User: The starting design is a 69-residue minibinder against the H/ACA ribonucleoprotein complex subunit nhp2 from Taphrinomycotina.

Target: MAKDKKDHKHSGSTEDEYDSYLPALMPIAKPLAPKKLNKKMMKTVKKASKQKHILRGVKEVVKAVRKGEKGLVILAGDISPMDVISHIPVLCEDNNVPYLYTVSKELLGEASNTKRPTSCVMIVPGGKKKDMSKVEEYKESYEEIIKEVPALEV

Starting design: GEREELIRQFAALLREILRKGPSWPKNARAYRRQIYRLRIEARRLGEEAVRELNRQFEEIKREYNRRNQ

How does it sit?

Reply: Mainly through its second and third helices. On helix 2, binder R32, R33 and R43 form salt bridges with acidic target residues, including E93, D94 and D83. On helix 3, binder F57 rests against a nonpolar target patch of M26, P27, I28 and M82. All structures and effects described here come from prediction, not measurement.

User: What does L to M at position 14 do?

Reply: Binder L14, on helix 1, only grazes target P27 and I28. The mutant ranks better and becomes the current lead. M14 has no lasting target contact, so contacts do not explain the gain.

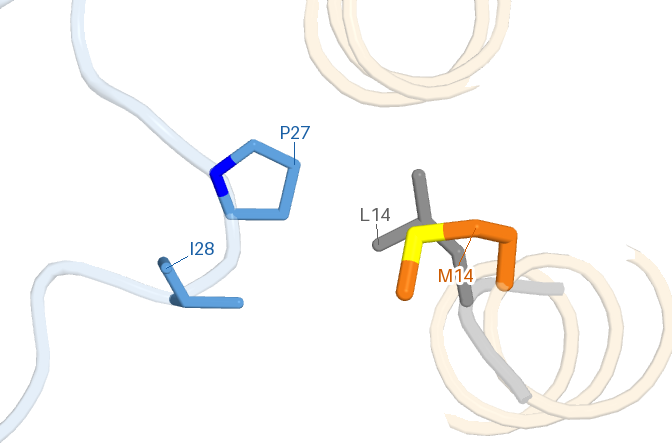
L to M at position 14 near target P27 and I28, with the old side chain gray, the new one orange and target residues blue. In every panel, a dashed line is a polar contact in that particular model; only those that persist from model to model count as bonds in the text.

User: And I to F at position 60?

Reply: Binder I60, on helix 3, makes no consistent target contact. The predicted effect is strongly negative. No reliable binding pose emerges, perhaps because the larger ring fits poorly in this version of the binder.

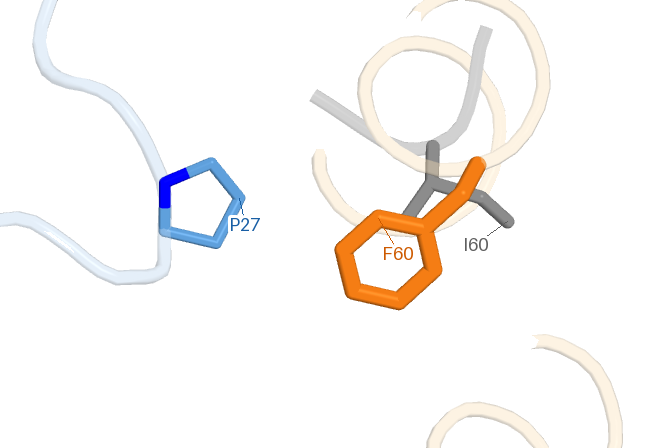
I to F at position 60, near target P27.

User: What about K to Y at position 61?

Reply: Binder K61, on helix 3, lies along target loop residues L25, M26 and P27. This mutant ranks far lower. Tyrosine touches P27 and hydrogen-bonds to the target backbone at P23 and L25, which may not compensate for losing lysine's flexibility or charge.

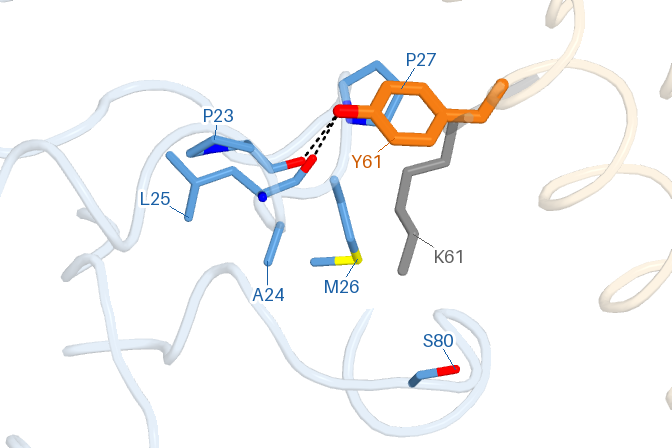
K to Y at position 61, beside target P23 through P27.

User: Suppose R to E at position 32, I to K at position 35 and R to E at position 39 come together?

Reply: All are on helix 2. Binder R32 pairs with target E93 and E153, I35 touches target I28, and R39 hydrogen-bonds to target H87 and the D83 backbone. The calculation strongly disfavors the set. The binder cannot be placed reliably, plausibly because acids now face acids and a charge meets nonpolar I28.

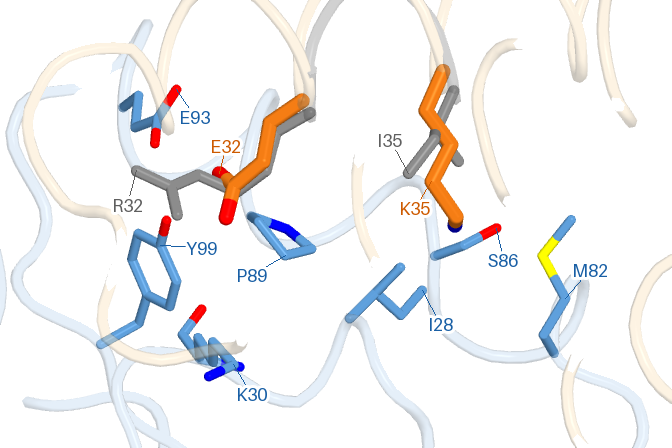
R to E at position 32 and I to K at position 35, laid onto the earlier pose near target I28 and E93.

User: How does R to L at position 32 fare alone?

Reply: Besides its salt bridges, binder R32 touches target P89 and hydrogen-bonds to target Y99 and the K30 backbone. The mutant ranks far worse. Its pose is uncertain, probably because leucine lacks the reach and polarity for that network.

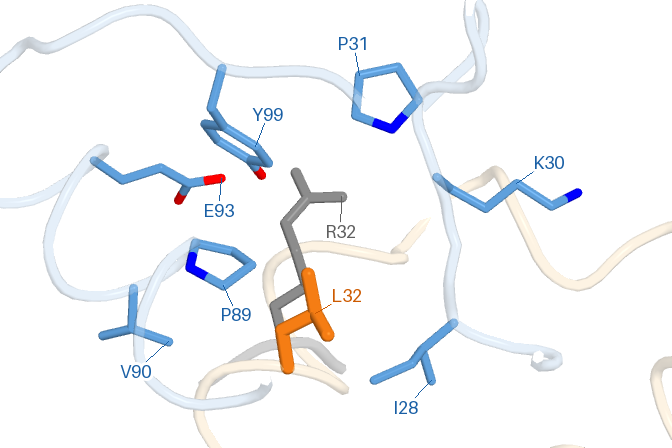
R to L at position 32, near target K30, P89, E93 and Y99.

User: And K to L at position 61?

Reply: Binder K61 still lines target L25 through P27. The predicted effect is negative. Leucine keeps only the P27 contact, suggesting that a shorter, branched chain follows this loop less well.

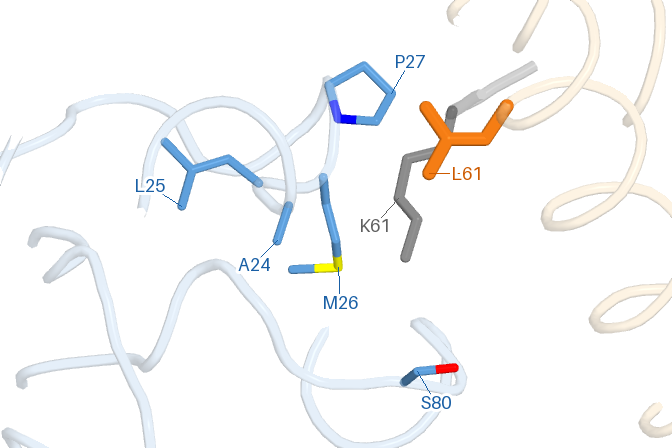
K to L at position 61, beside target L25, M26 and P27.

User: What happens with R to Y at position 39?

Reply: Binder R39 touches and hydrogen-bonds to target D83 and H87. This mutant ranks higher and becomes the current lead, keeping M14. Tyrosine lies against target M82, D83 and S86, and that ring packing may explain the gain. Meanwhile binder R32 loses its bonds to target E93 and Y99, and binder R33 pairs with E93.

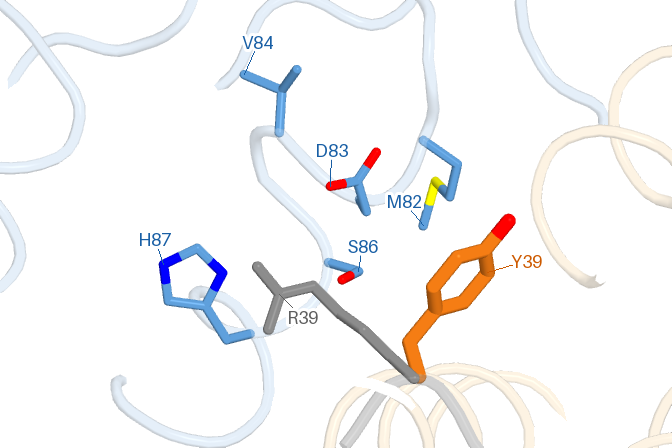
R to Y at position 39, near target M82, D83, S86 and H87.

User: What about P to E at position 25?

Reply: Binder P25, on helix 2, has no regular target partner. The change is disfavored by the calculation. Glutamate forms a salt bridge with target K30, but binder R32 and Y36 lose contacts with target I28, which may outweigh the gains.

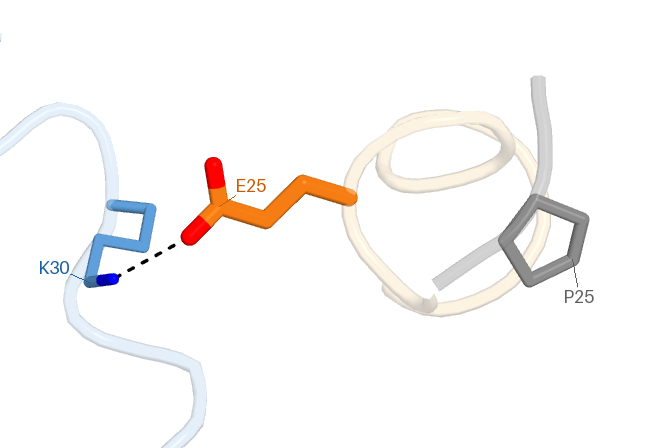
P to E at position 25 near target K30, with the old binder laid onto the new pose.

User: And going back, M to L at position 14?

Reply: Binder M14 still has no persistent target contact. The reversal ranks lower, so methionine stays. Leucine just brushes target I28, while binder K61, Y64 and N65 lose some target loop contacts and others form. The effect may be indirect, through helix packing.

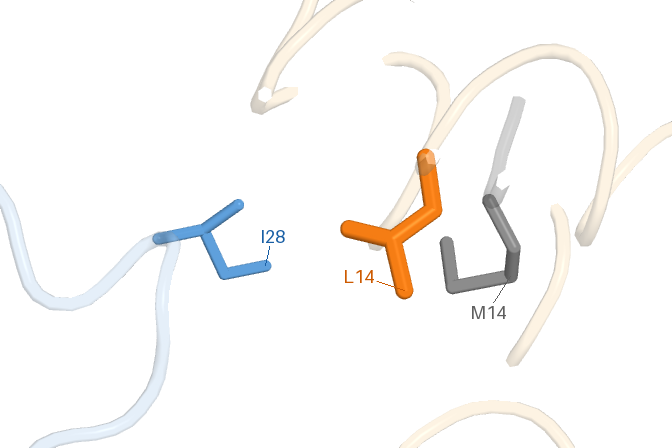
M to L at position 14, near target I28.

User: How does K to Y at position 61 do in the current lead?

Reply: Here binder K61 touches target M26 and P27. The change is again predicted to be very damaging. Tyrosine covers target A24 through P27, but binder R32 and Y36 lose their hold on target I28. Accommodating the ring may shift the binder.

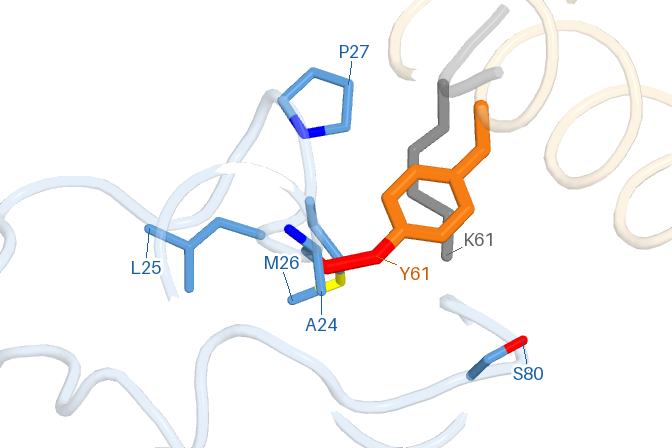
K to Y at position 61, beside target A24 through P27.

User: Take R to M at position 29, I to V at position 40 and R to L at position 43. What follows?

Reply: On helix 2, binder R29 pairs with target E93, I40 touches target H87 and V90, and R43 hydrogen-bonds to the target's D83 backbone. The combination ranks far worse. It has no dependable pose. Removing arginines from an acidic interface is a plausible cause, though no change is isolated.

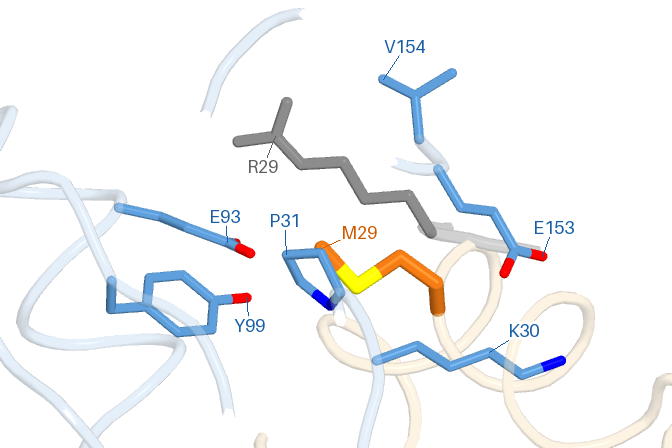
R to M at position 29, laid onto the earlier pose near target E93 and E153.

User: And Y to F at position 39?

Reply: Binder Y39 sits against target M82, D83 and S86. The change is predicted to be tolerated, ranking about level, and the current lead keeps tyrosine. Phenylalanine makes the same contacts, suggesting that the hydroxyl adds little.

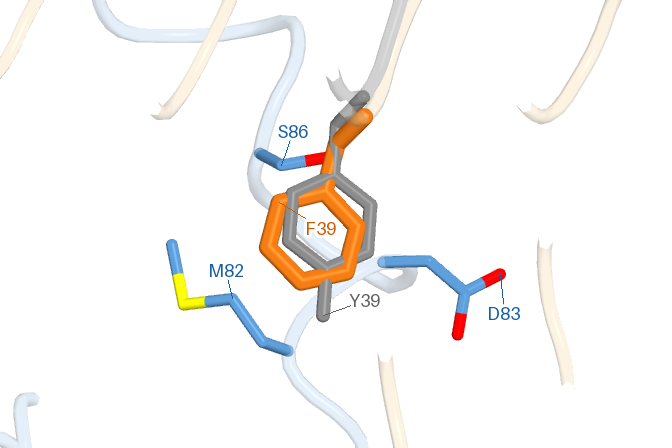
Y to F at position 39, near target M82, D83 and S86.

User: What of R to K at position 37, R to Q at position 43 and E to R at position 58?

Reply: Binder R37, on helix 2, skims target V90, and R43 bonds to the target's D83 backbone. Binder E58, on helix 3, hydrogen-bonds to target S80. The predicted effect is strongly negative. The binder's placement becomes uncertain, possibly from disrupting those polar contacts together.

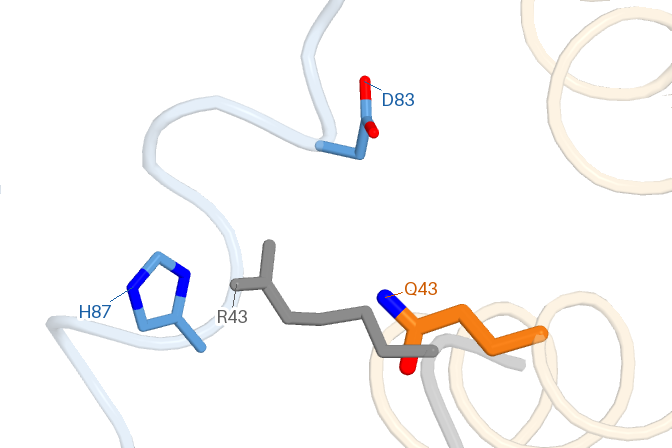
R to Q at position 43, near target D83 and H87.

User: How about R to W at position 32, R to W at position 33 and K to L at position 61?

Reply: Binder R32 meets target I28 and K30, R33 pairs with target E93 and D94, and K61 touches target M26 and P27. This mutant ranks much lower. No convincing pose appears. Bulky, neutral rings probably suit the acidic patch poorly, and L61 is already disfavored alone in an earlier lead.

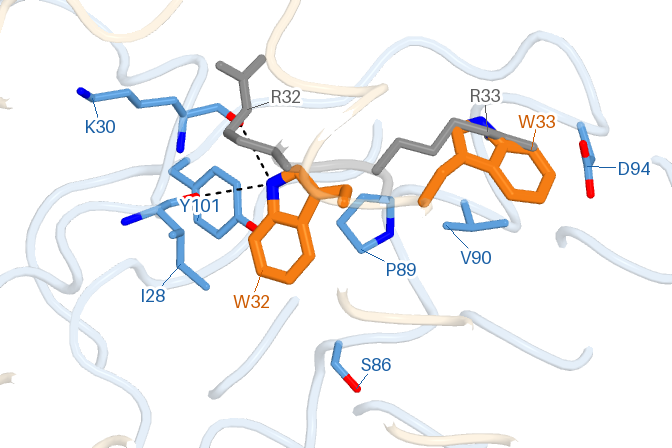
R to W at positions 32 and 33, near target I28, K30, V90 and D94.

User: And P to E at position 25, Y to R at position 39 and I to F at position 60?

Reply: Binder P25 and I60 lack stable target contacts, while Y39 meets target M82, D83 and S86. The combination is favored by the calculation and becomes the current lead. Binder E25 pairs with target K30, R39 regains hydrogen bonds to target D83 and H87, and F60 reaches target P27. Each residue is disfavored in an earlier single comparison, so the benefit seems to depend on context and cannot be assigned to any one.

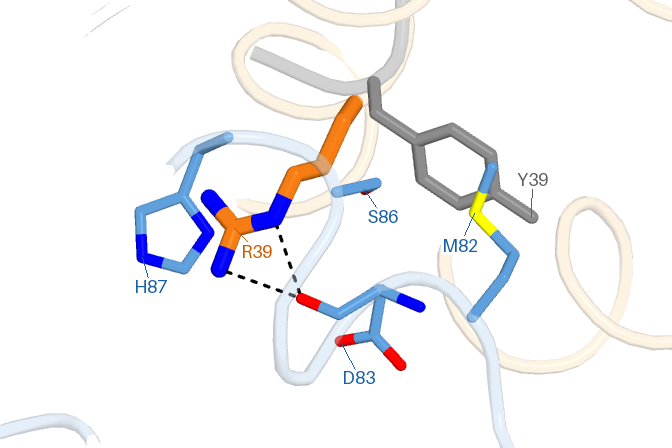
Y to R at position 39, near target M82, D83, S86 and H87.

User: What about W to Y at position 24, R to Y at position 39 and F to Y at position 57?

Reply: Binder W24, on helix 2, touches target I28 and K30, R39 bonds to target D83 and H87, and F57 covers target M26, I28 and M82. The set is predicted to be very damaging. Binder Y24 loses target K30, Y39 loses target H87, and Y57 loses target M26. A hydroxyl may be unwelcome in the nonpolar patch, but the changes cannot be separated.

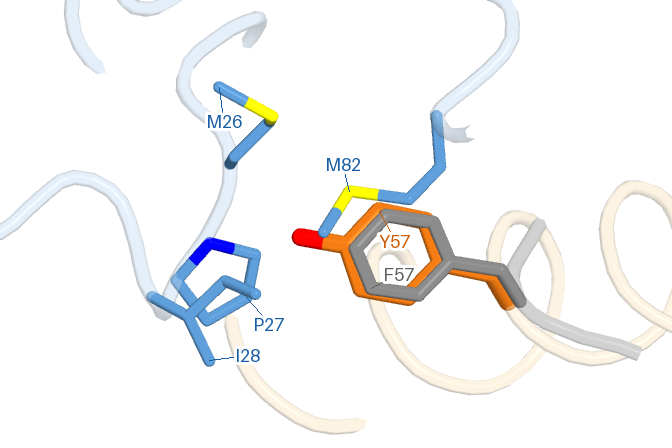
F to Y at position 57, near target M26, P27, I28 and M82.

User: And A to D at position 28, R to A at position 32 and R to G at position 33?

Reply: On helix 2, binder A28 touches target V154, R32 bonds to target E93, Y99 and the V154 backbone, and R33 pairs with target D94. The mutant ranks far worse. It finds no trustworthy pose. Lost salt bridges, added negative charge and a helix-loosening glycine could all contribute.

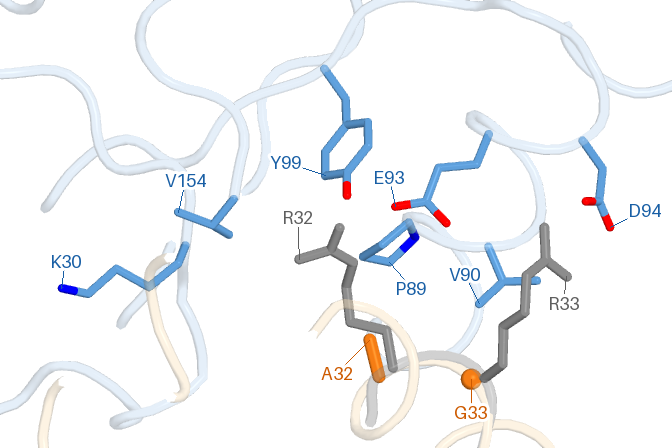
R to A at position 32 and R to G at position 33, laid onto the earlier pose near target E93, D94 and Y99.

User: Which design ranks highest overall?

Reply: The one carrying M14, E25 and F60, with R39 restored. It ranks far better than the start, and its predicted interface is confident.

Final design: GEREELIRQFAALMREILRKGPSWEKNARAYRRQIYRLRIEARRLGEEAVRELNRQFEEFKREYNRRNQ

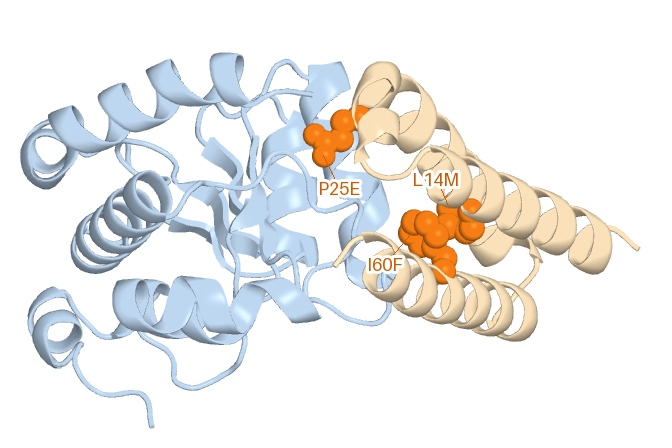
The final complex, with the target pale blue, the binder pale orange and side chains that differ from the start as orange spheres.

User: What does this target want from a binder?

Reply: The predictions favor arginines along binder helix 2, facing target D83, E93 and D94. The evidence is clearest for R32, since R29, R33 and R43 change only in groups. Binder position 39 accepts an aromatic ring or arginine, depending on the other changes.

The best design covers target M26, P27, I28 and M82 with nonpolar binder W24, I35, F57 and F60. The calculation also prefers methionine to leucine at binder position 14 and flexible lysine at 61, and it favors E25 and F60 only together, alongside R39.

It disfavors stripping positive charge from helix 2, placing tyrosine or leucine at 61, and introducing tyrosines at 24, 39 and 57 together.